User: A histidine on one of the target's helices faces the second helix of my minibinder. The target is a bacterial DUF6883 domain-containing protein, possibly just one domain of it.

Target: MKLPNPDLALIPFEKLEGYSLNPNHSEGQHKAIVFQSALGIGLEEAEELRVALRQALKTEDAIPTNRNSYGQKYQIDFEMTRESRSAIIRSVWIIRQNEDFSRLITCYIT

Starting binder: NEAENPEIRNAELDSMQMQAIMLARLIRQAKARRRAGDGQAAADIARYQRSLSLLLGNMEEFKRRYFQ

The predicted pose of the binder on its target:
Amino acid sequence: MKLPNPDLALIPFEKLEGYSLNPNHSEGQHKAIVFQSALGIGLEEAEELRVALRQALKTEDAIPTNRNSYGQKYQIDFEMTRESRSAIIRSVWIIRQNEDFSRLITCYIT
Amino acid sequence: NEAENPEIRNAELDSMQMQAIMLARLIRQAKARRRAGDGQAAADIARYQRSLSLLLGNMEEFKRRYFQ
């Protein structure tokens, strides 16, 4: 099952540049170190990662995880290759109640 | 804050656990690169070890604060 309306999905600056790719974030910096080390993805490559995340919404099946009054969470794991390096990226999404598009919660190399 | 949201809290703890595993793997790989003569591997090992140590402490604080 693929998530609905992938072109409407929200993948905001604060989730990537502000967190998962932010080497200075007190909690997100560990994700940023792993992204840089595994794929060479840092702040300058944020749009490349955003494009890859939106493409994964279109091509990969989502695994439903937790559901509660706020909405339904999903996991999408996908492979990203840059030059001679490859890694699996785990992305976590939510579709909130009364919405029909996904919002990125976080992403990281797994 | 977002960590008080159960959906975000659980996803964030899972991500911390996975990043600790990945940092440990990066340390093992960097030690192998050092044995193979990679002159940058020692700096990578030190950086990854510091990040792993900080992450483990952050995980314990996160659990205490939000999961009791």

How should I read the result of each swap?

Reply: As a comparison with the current lead, the best design so far. Every structure and outcome here reflects a computed picture of the interface, with nothing measured in a lab.

User: The first round is Tyr48Asn, in the binder's second helix. The tyrosine rests against target Ile33 and Ser37 and hydrogen-bonds to the serine. What happens?

Reply: The variant is predicted to bind far more weakly. Asparagine hardly reaches either residue, so the ring's length and packing probably matter.

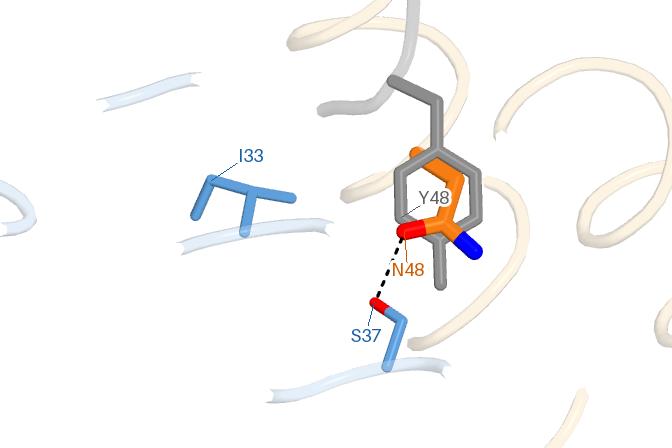
Binder swap Tyr48Asn, with the old side chain gray, the new one orange, and target Ile33 and Ser37 blue. Each close-up shows one of several predicted models, with close polar atoms joined by dashes; the text counts only contacts that most of the models share.

User: What about Glu12Thr with Leu54Ser? Glu12, in the first helix, hydrogen-bonds to target Tyr19 and forms a salt bridge with Lys31, though near the like-charged Glu27. Leu54, in the second, touches target His30.

Reply: The pair is expected to hurt. Threonine only grazes Tyr19, and serine scarcely meets His30. Either loss could be responsible.

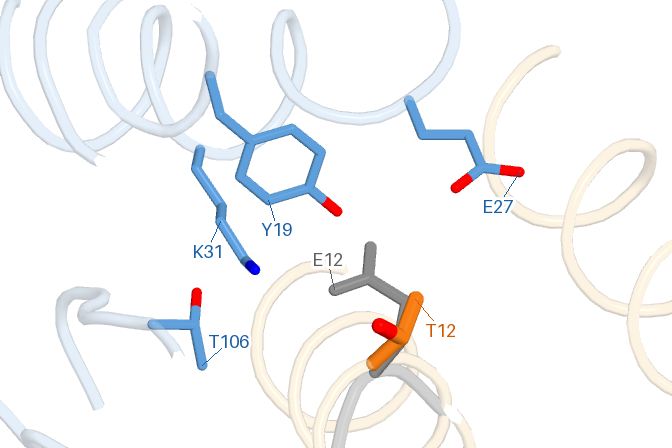
Glu12Thr beside target Tyr19, Glu27 and Lys31.

User: And Met22Trp with Asn58Tyr? The first-helix methionine lies against target Val34, Ile109 and Thr110, while the second-helix asparagine hydrogen-bonds to the backbone of target Ser26.

Reply: This is expected to be a weaker binder. Tryptophan extends to target Ala38 and Ala87, and tyrosine bonds to Glu27, but binder Ser51 loses its hydrogen bonds to target His30. The added bulk may shift the helices.

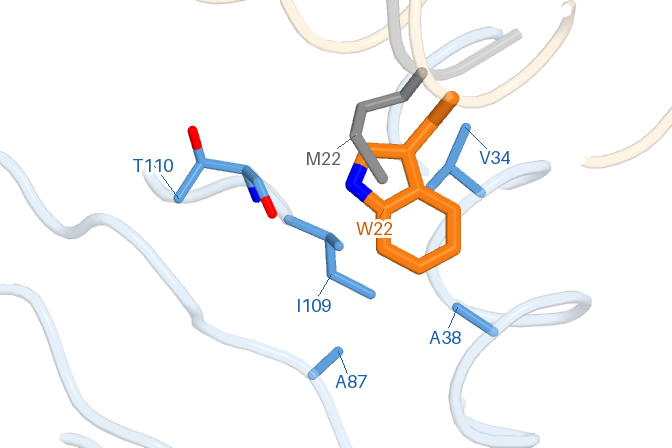
Met22Trp among target Val34, Ala38, Ala87, Ile109 and Thr110.

User: Binder Leu26, in the first helix, sits against target Val34 and Ser37. What does Leu26Asp do?

Reply: It is expected to hurt badly. The binder cannot be placed reliably, so its new contacts are unknown. Burying a charge beside valine is a plausible cost.

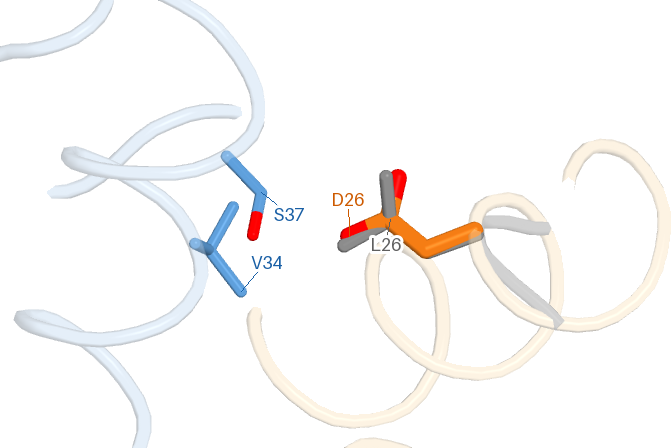
Leu26Asp, overlaid on the earlier design's pose, near target Val34 and Ser37.

User: How about Arg47Leu in the second helix? The arginine only brushes target Ile33 and Ser37.

Reply: Tighter binding is predicted, and this becomes the current lead. Leucine settles onto Ile33, whose hydrocarbon side chain probably suits a nonpolar neighbor better than a flexible, charged one.

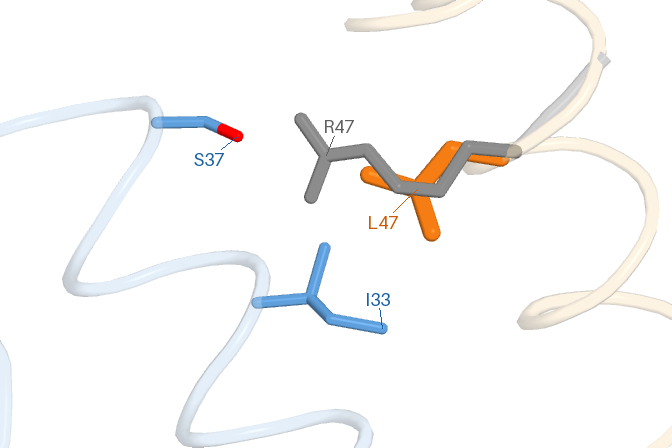
Arg47Leu beside target Ile33 and Ser37.

User: Suppose Pro6Ile comes with Phe62Lys. The proline, in the first helix, touches target Tyr70; the phenylalanine, in the second, has no consistent partner on the target.

Reply: Predicted binding is about the same, so neither is kept. Isoleucine makes no lasting contact, and lysine forms a salt bridge with target Glu27. Binder Glu4 gains a bridge to target Arg96 while binder Glu2 loses its own to Lys15, so gains and losses may cancel.

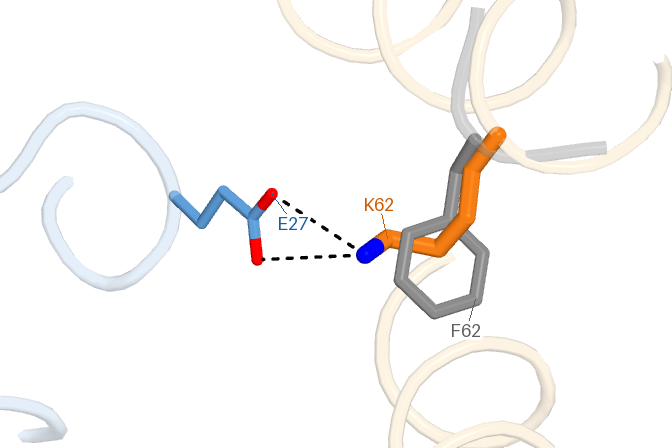
Phe62Lys near target Glu27.

User: Back at binder Leu26, against target Val34 and Ser37, what about Leu26Ser?

Reply: Much weaker binding is predicted. Serine hydrogen-bonds to Ser37, but it leaves Val34, and binder Tyr48 loses its own bond to Ser37. Since a neutral residue also fares poorly, lost nonpolar packing is the likely problem shared with aspartate.

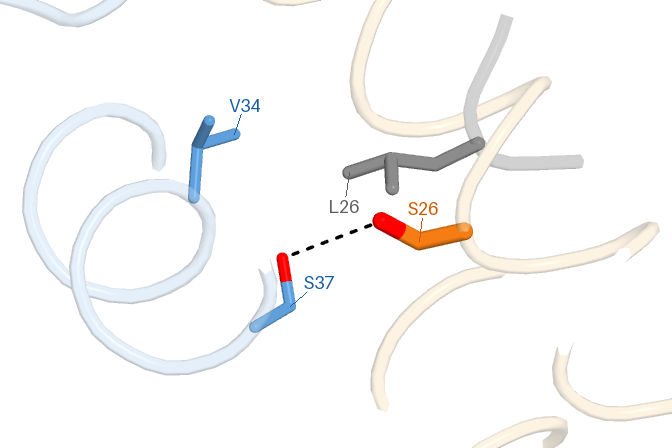
Leu26Ser with target Val34 and Ser37.

User: In the current lead, first-helix Glu7 leans on target Ile94. How does Glu7Leu fare?

Reply: It is expected to help, and joins Arg47Leu in the current lead. Leucine lies along the target strand at Asn66, Arg67 and Asn68, and binder Ile8 picks up target Ile105. Even polar residues offer carbon surfaces, which leucine may fit well.

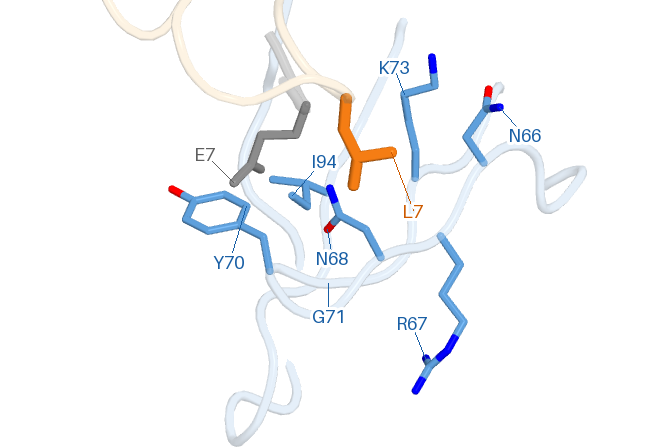
Glu7Leu beside target Asn66, Arg67, Asn68 and Ile94.

User: What of Ser15Gln? This first-helix serine hydrogen-bonds to target Lys31 and touches Tyr108.

Reply: That variant is predicted to bind more weakly. Glutamine contacts both and bonds to target His30, but the salt bridge from binder Glu12 to Lys31 disappears. A longer side chain may crowd the lysine.

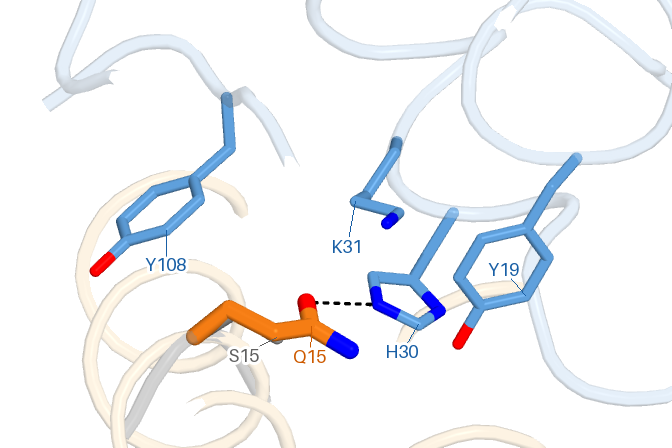
Ser15Gln among target His30, Lys31 and Tyr108.

User: Take Glu2Gln with Met18Arg. Glu2, in a loop, pairs with target Lys15; Met18, in the first helix, covers target Tyr108 and Thr110.

Reply: A far weaker binder is expected. Glutamine trades the salt bridge for a hydrogen bond, while arginine loses Thr110 and approaches target Arg90. Lost attraction and added repulsion could both contribute.

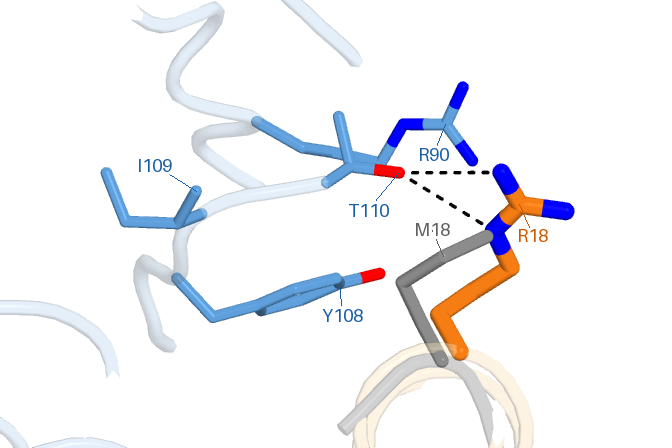
Met18Arg near target Arg90, Tyr108 and Thr110.

User: Binder Leu7 lies along target Asn66, Arg67 and Asn68. What does Leu7Ser give?

Reply: The swap is expected to hurt. A backbone hydrogen bond with target Lys73 replaces that packing, and binder Leu26 slips off target Val34. Serine is probably too small to cover the strand.

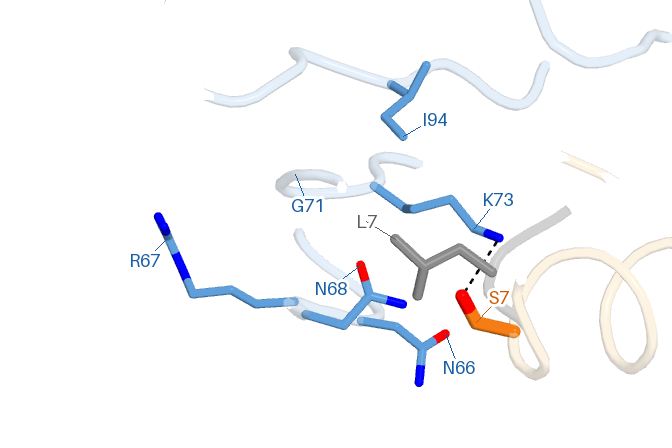
Leu7Ser beside target Asn66, Arg67, Asn68 and Lys73.

User: And Leu7Tyr, replacing the same leucine on that strand?

Reply: Weaker binding is predicted here too. Tyrosine touches more of the target and hydrogen-bonds to its backbone at Asn66, Arg67 and Gly71, so the contacts don't explain the result. Leucine stays.

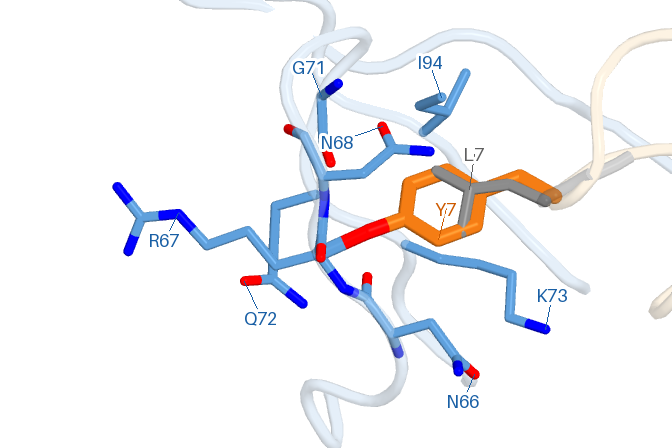
Leu7Tyr with target Asn66, Arg67, Asn68 and Gly71.

User: How about Ala3Tyr plus Gln19Thr? The loop alanine has no regular target contact. The first-helix glutamine touches target Lys31, Val34 and Tyr108 and bonds to the backbone of Ile109.

Reply: Together they are expected to make a stronger binder, and both enter the current lead. Tyrosine just skims target Tyr19, threonine nestles against His30 and Lys31, and binder Leu54 gains contact with His30. A closer fit around the histidine may be the reason, though neither swap can be credited alone.

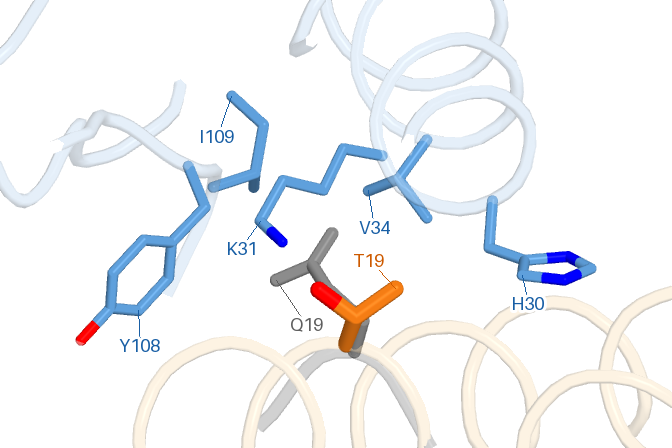
Gln19Thr among target His30, Lys31, Val34, Tyr108 and Ile109.

User: This round pairs Met18Thr with Leu55Gln. The methionine covers target Tyr108 and Thr110, and the second-helix leucine meets His30.

Reply: Little change is predicted, and the current lead stands. Both replacements keep those partners, which may be why. Glutamine adds a hydrogen bond to target Glu27 without evident net benefit.

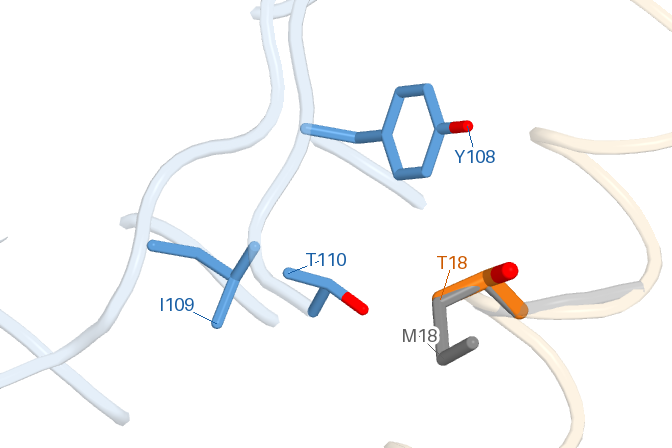
Met18Thr beside target Tyr108, Ile109 and Thr110.

User: Binder Leu47 rests on target Ile33. What about Leu47Tyr?

Reply: It is expected to bind about as well, so leucine remains. Tyrosine also covers Ile33, suggesting that either side chain supplies enough nonpolar surface.

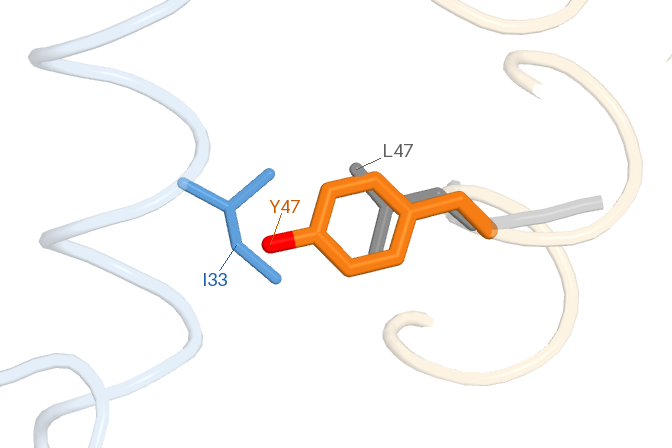
Leu47Tyr next to target Ile33.

User: And Met22Phe, where methionine meets target Val34, Ile109 and Thr110?

Reply: The prediction is essentially level, and the swap is not carried forward. Phenylalanine keeps those contacts and adds target Ala38, so there seems to be room for a ring but little reward.

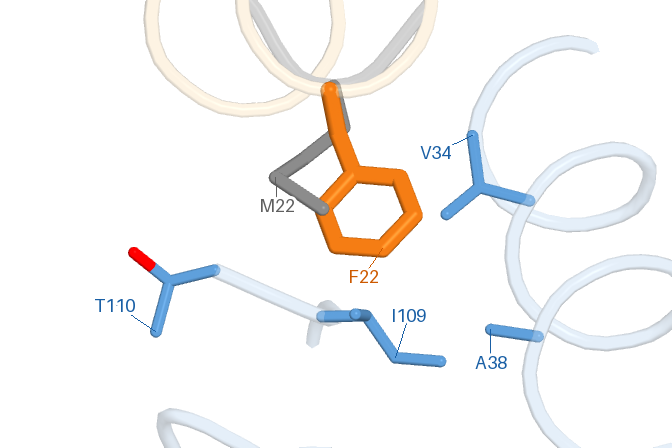
Met22Phe among target Val34, Ala38, Ile109 and Thr110.

User: What if Pro6Ile comes with Ser51Ala? The proline now only grazes target Asn68. The second-helix serine hydrogen-bonds to target His30 through both backbone and side chain.

Reply: This combination is expected to hurt greatly. Isoleucine stays marginal, alanine keeps only the backbone bond, and binder Asn5 and Leu7 lose contacts with target Asn68 and Lys73, respectively. Because Pro6Ile appears in an earlier neutral pair, the missing hydroxyl is a suspect, but it is not isolated.

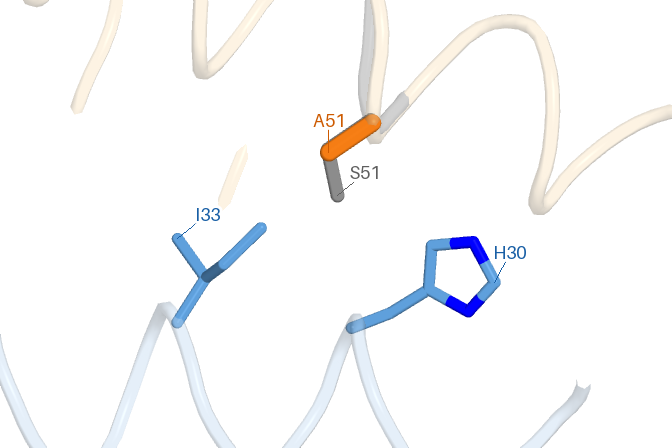
Ser51Ala beside target His30 and Ile33.

User: What does Glu12Val do? The glutamate still bonds to target Tyr19 and Lys31, close to Glu27.

Reply: Predicted binding hardly moves, so the current lead is unchanged. Valine makes only glancing contact with Tyr19, and binder Asn58 loses its bond to target Ser26. Relief from Glu27's repulsion may offset the losses. This hints that Leu54Ser matters in the earlier Glu12Thr pair, though the replacement and background differ.

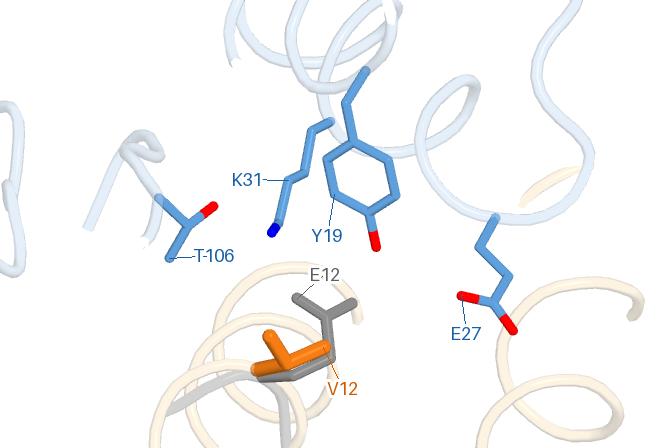
Glu12Val near target Tyr19, Glu27 and Lys31.

User: And Ser15Phe, replacing the serine that bonds to target Lys31 and touches Tyr108?

Reply: It is expected to be a weaker binder. The ring contacts target Tyr19, Lys31 and Tyr108, but binder Glu12 loses its salt bridge to that lysine and binder Thr19 its packing there. As with glutamine, bulk seems to disturb the arrangement around Lys31.

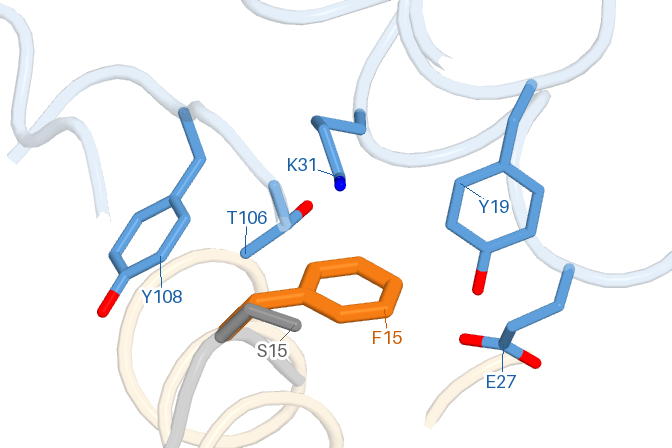
Ser15Phe among target Tyr19, Lys31 and Tyr108.

User: Which design comes out best overall?

Reply: The one carrying Ala3Tyr, Glu7Leu, Gln19Thr and Arg47Leu. It is predicted to bind far more tightly than the start, with a confidently modelled interface.

Its sequence: NEYENPLIRNAELDSMQMTAIMLARLIRQAKARRRAGDGQAAADIALYQRSLSLLLGNMEEFKRRYFQ

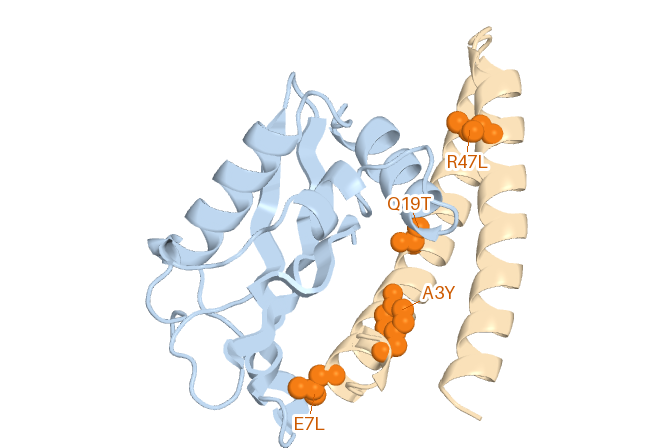
The whole final complex, with the target pale blue, the binder pale orange and side chains that differ from the start as orange spheres.

User: So what does this target want from a binder?

Reply: The predictions favor nonpolar cover over target Ile33, Val34 and Ser37, supplied by binder Leu26, Tyr48 and leucine or tyrosine at 47. Small polar replacements at 26 or 48 are very costly. Nearby, methionine or phenylalanine serves at binder position 22. Against the target strand around Asn68, position 7 does better with leucine than with glutamate, serine or tyrosine.

Around target His30 and Lys31, they favor compact side chains with hydroxyls: binder Ser15 and, on the evidence of paired swaps only, Ser51 and Thr19, the latter alongside Tyr3. Position 12 accepts glutamate or valine.

They argue against bulk at binder position 15 and, less certainly, against tryptophan at 22, a positive charge near target Arg90, or giving up the salt bridge to target Lys15. Extra contacts alone do not promise tighter predicted binding, especially when neighboring residues lose theirs.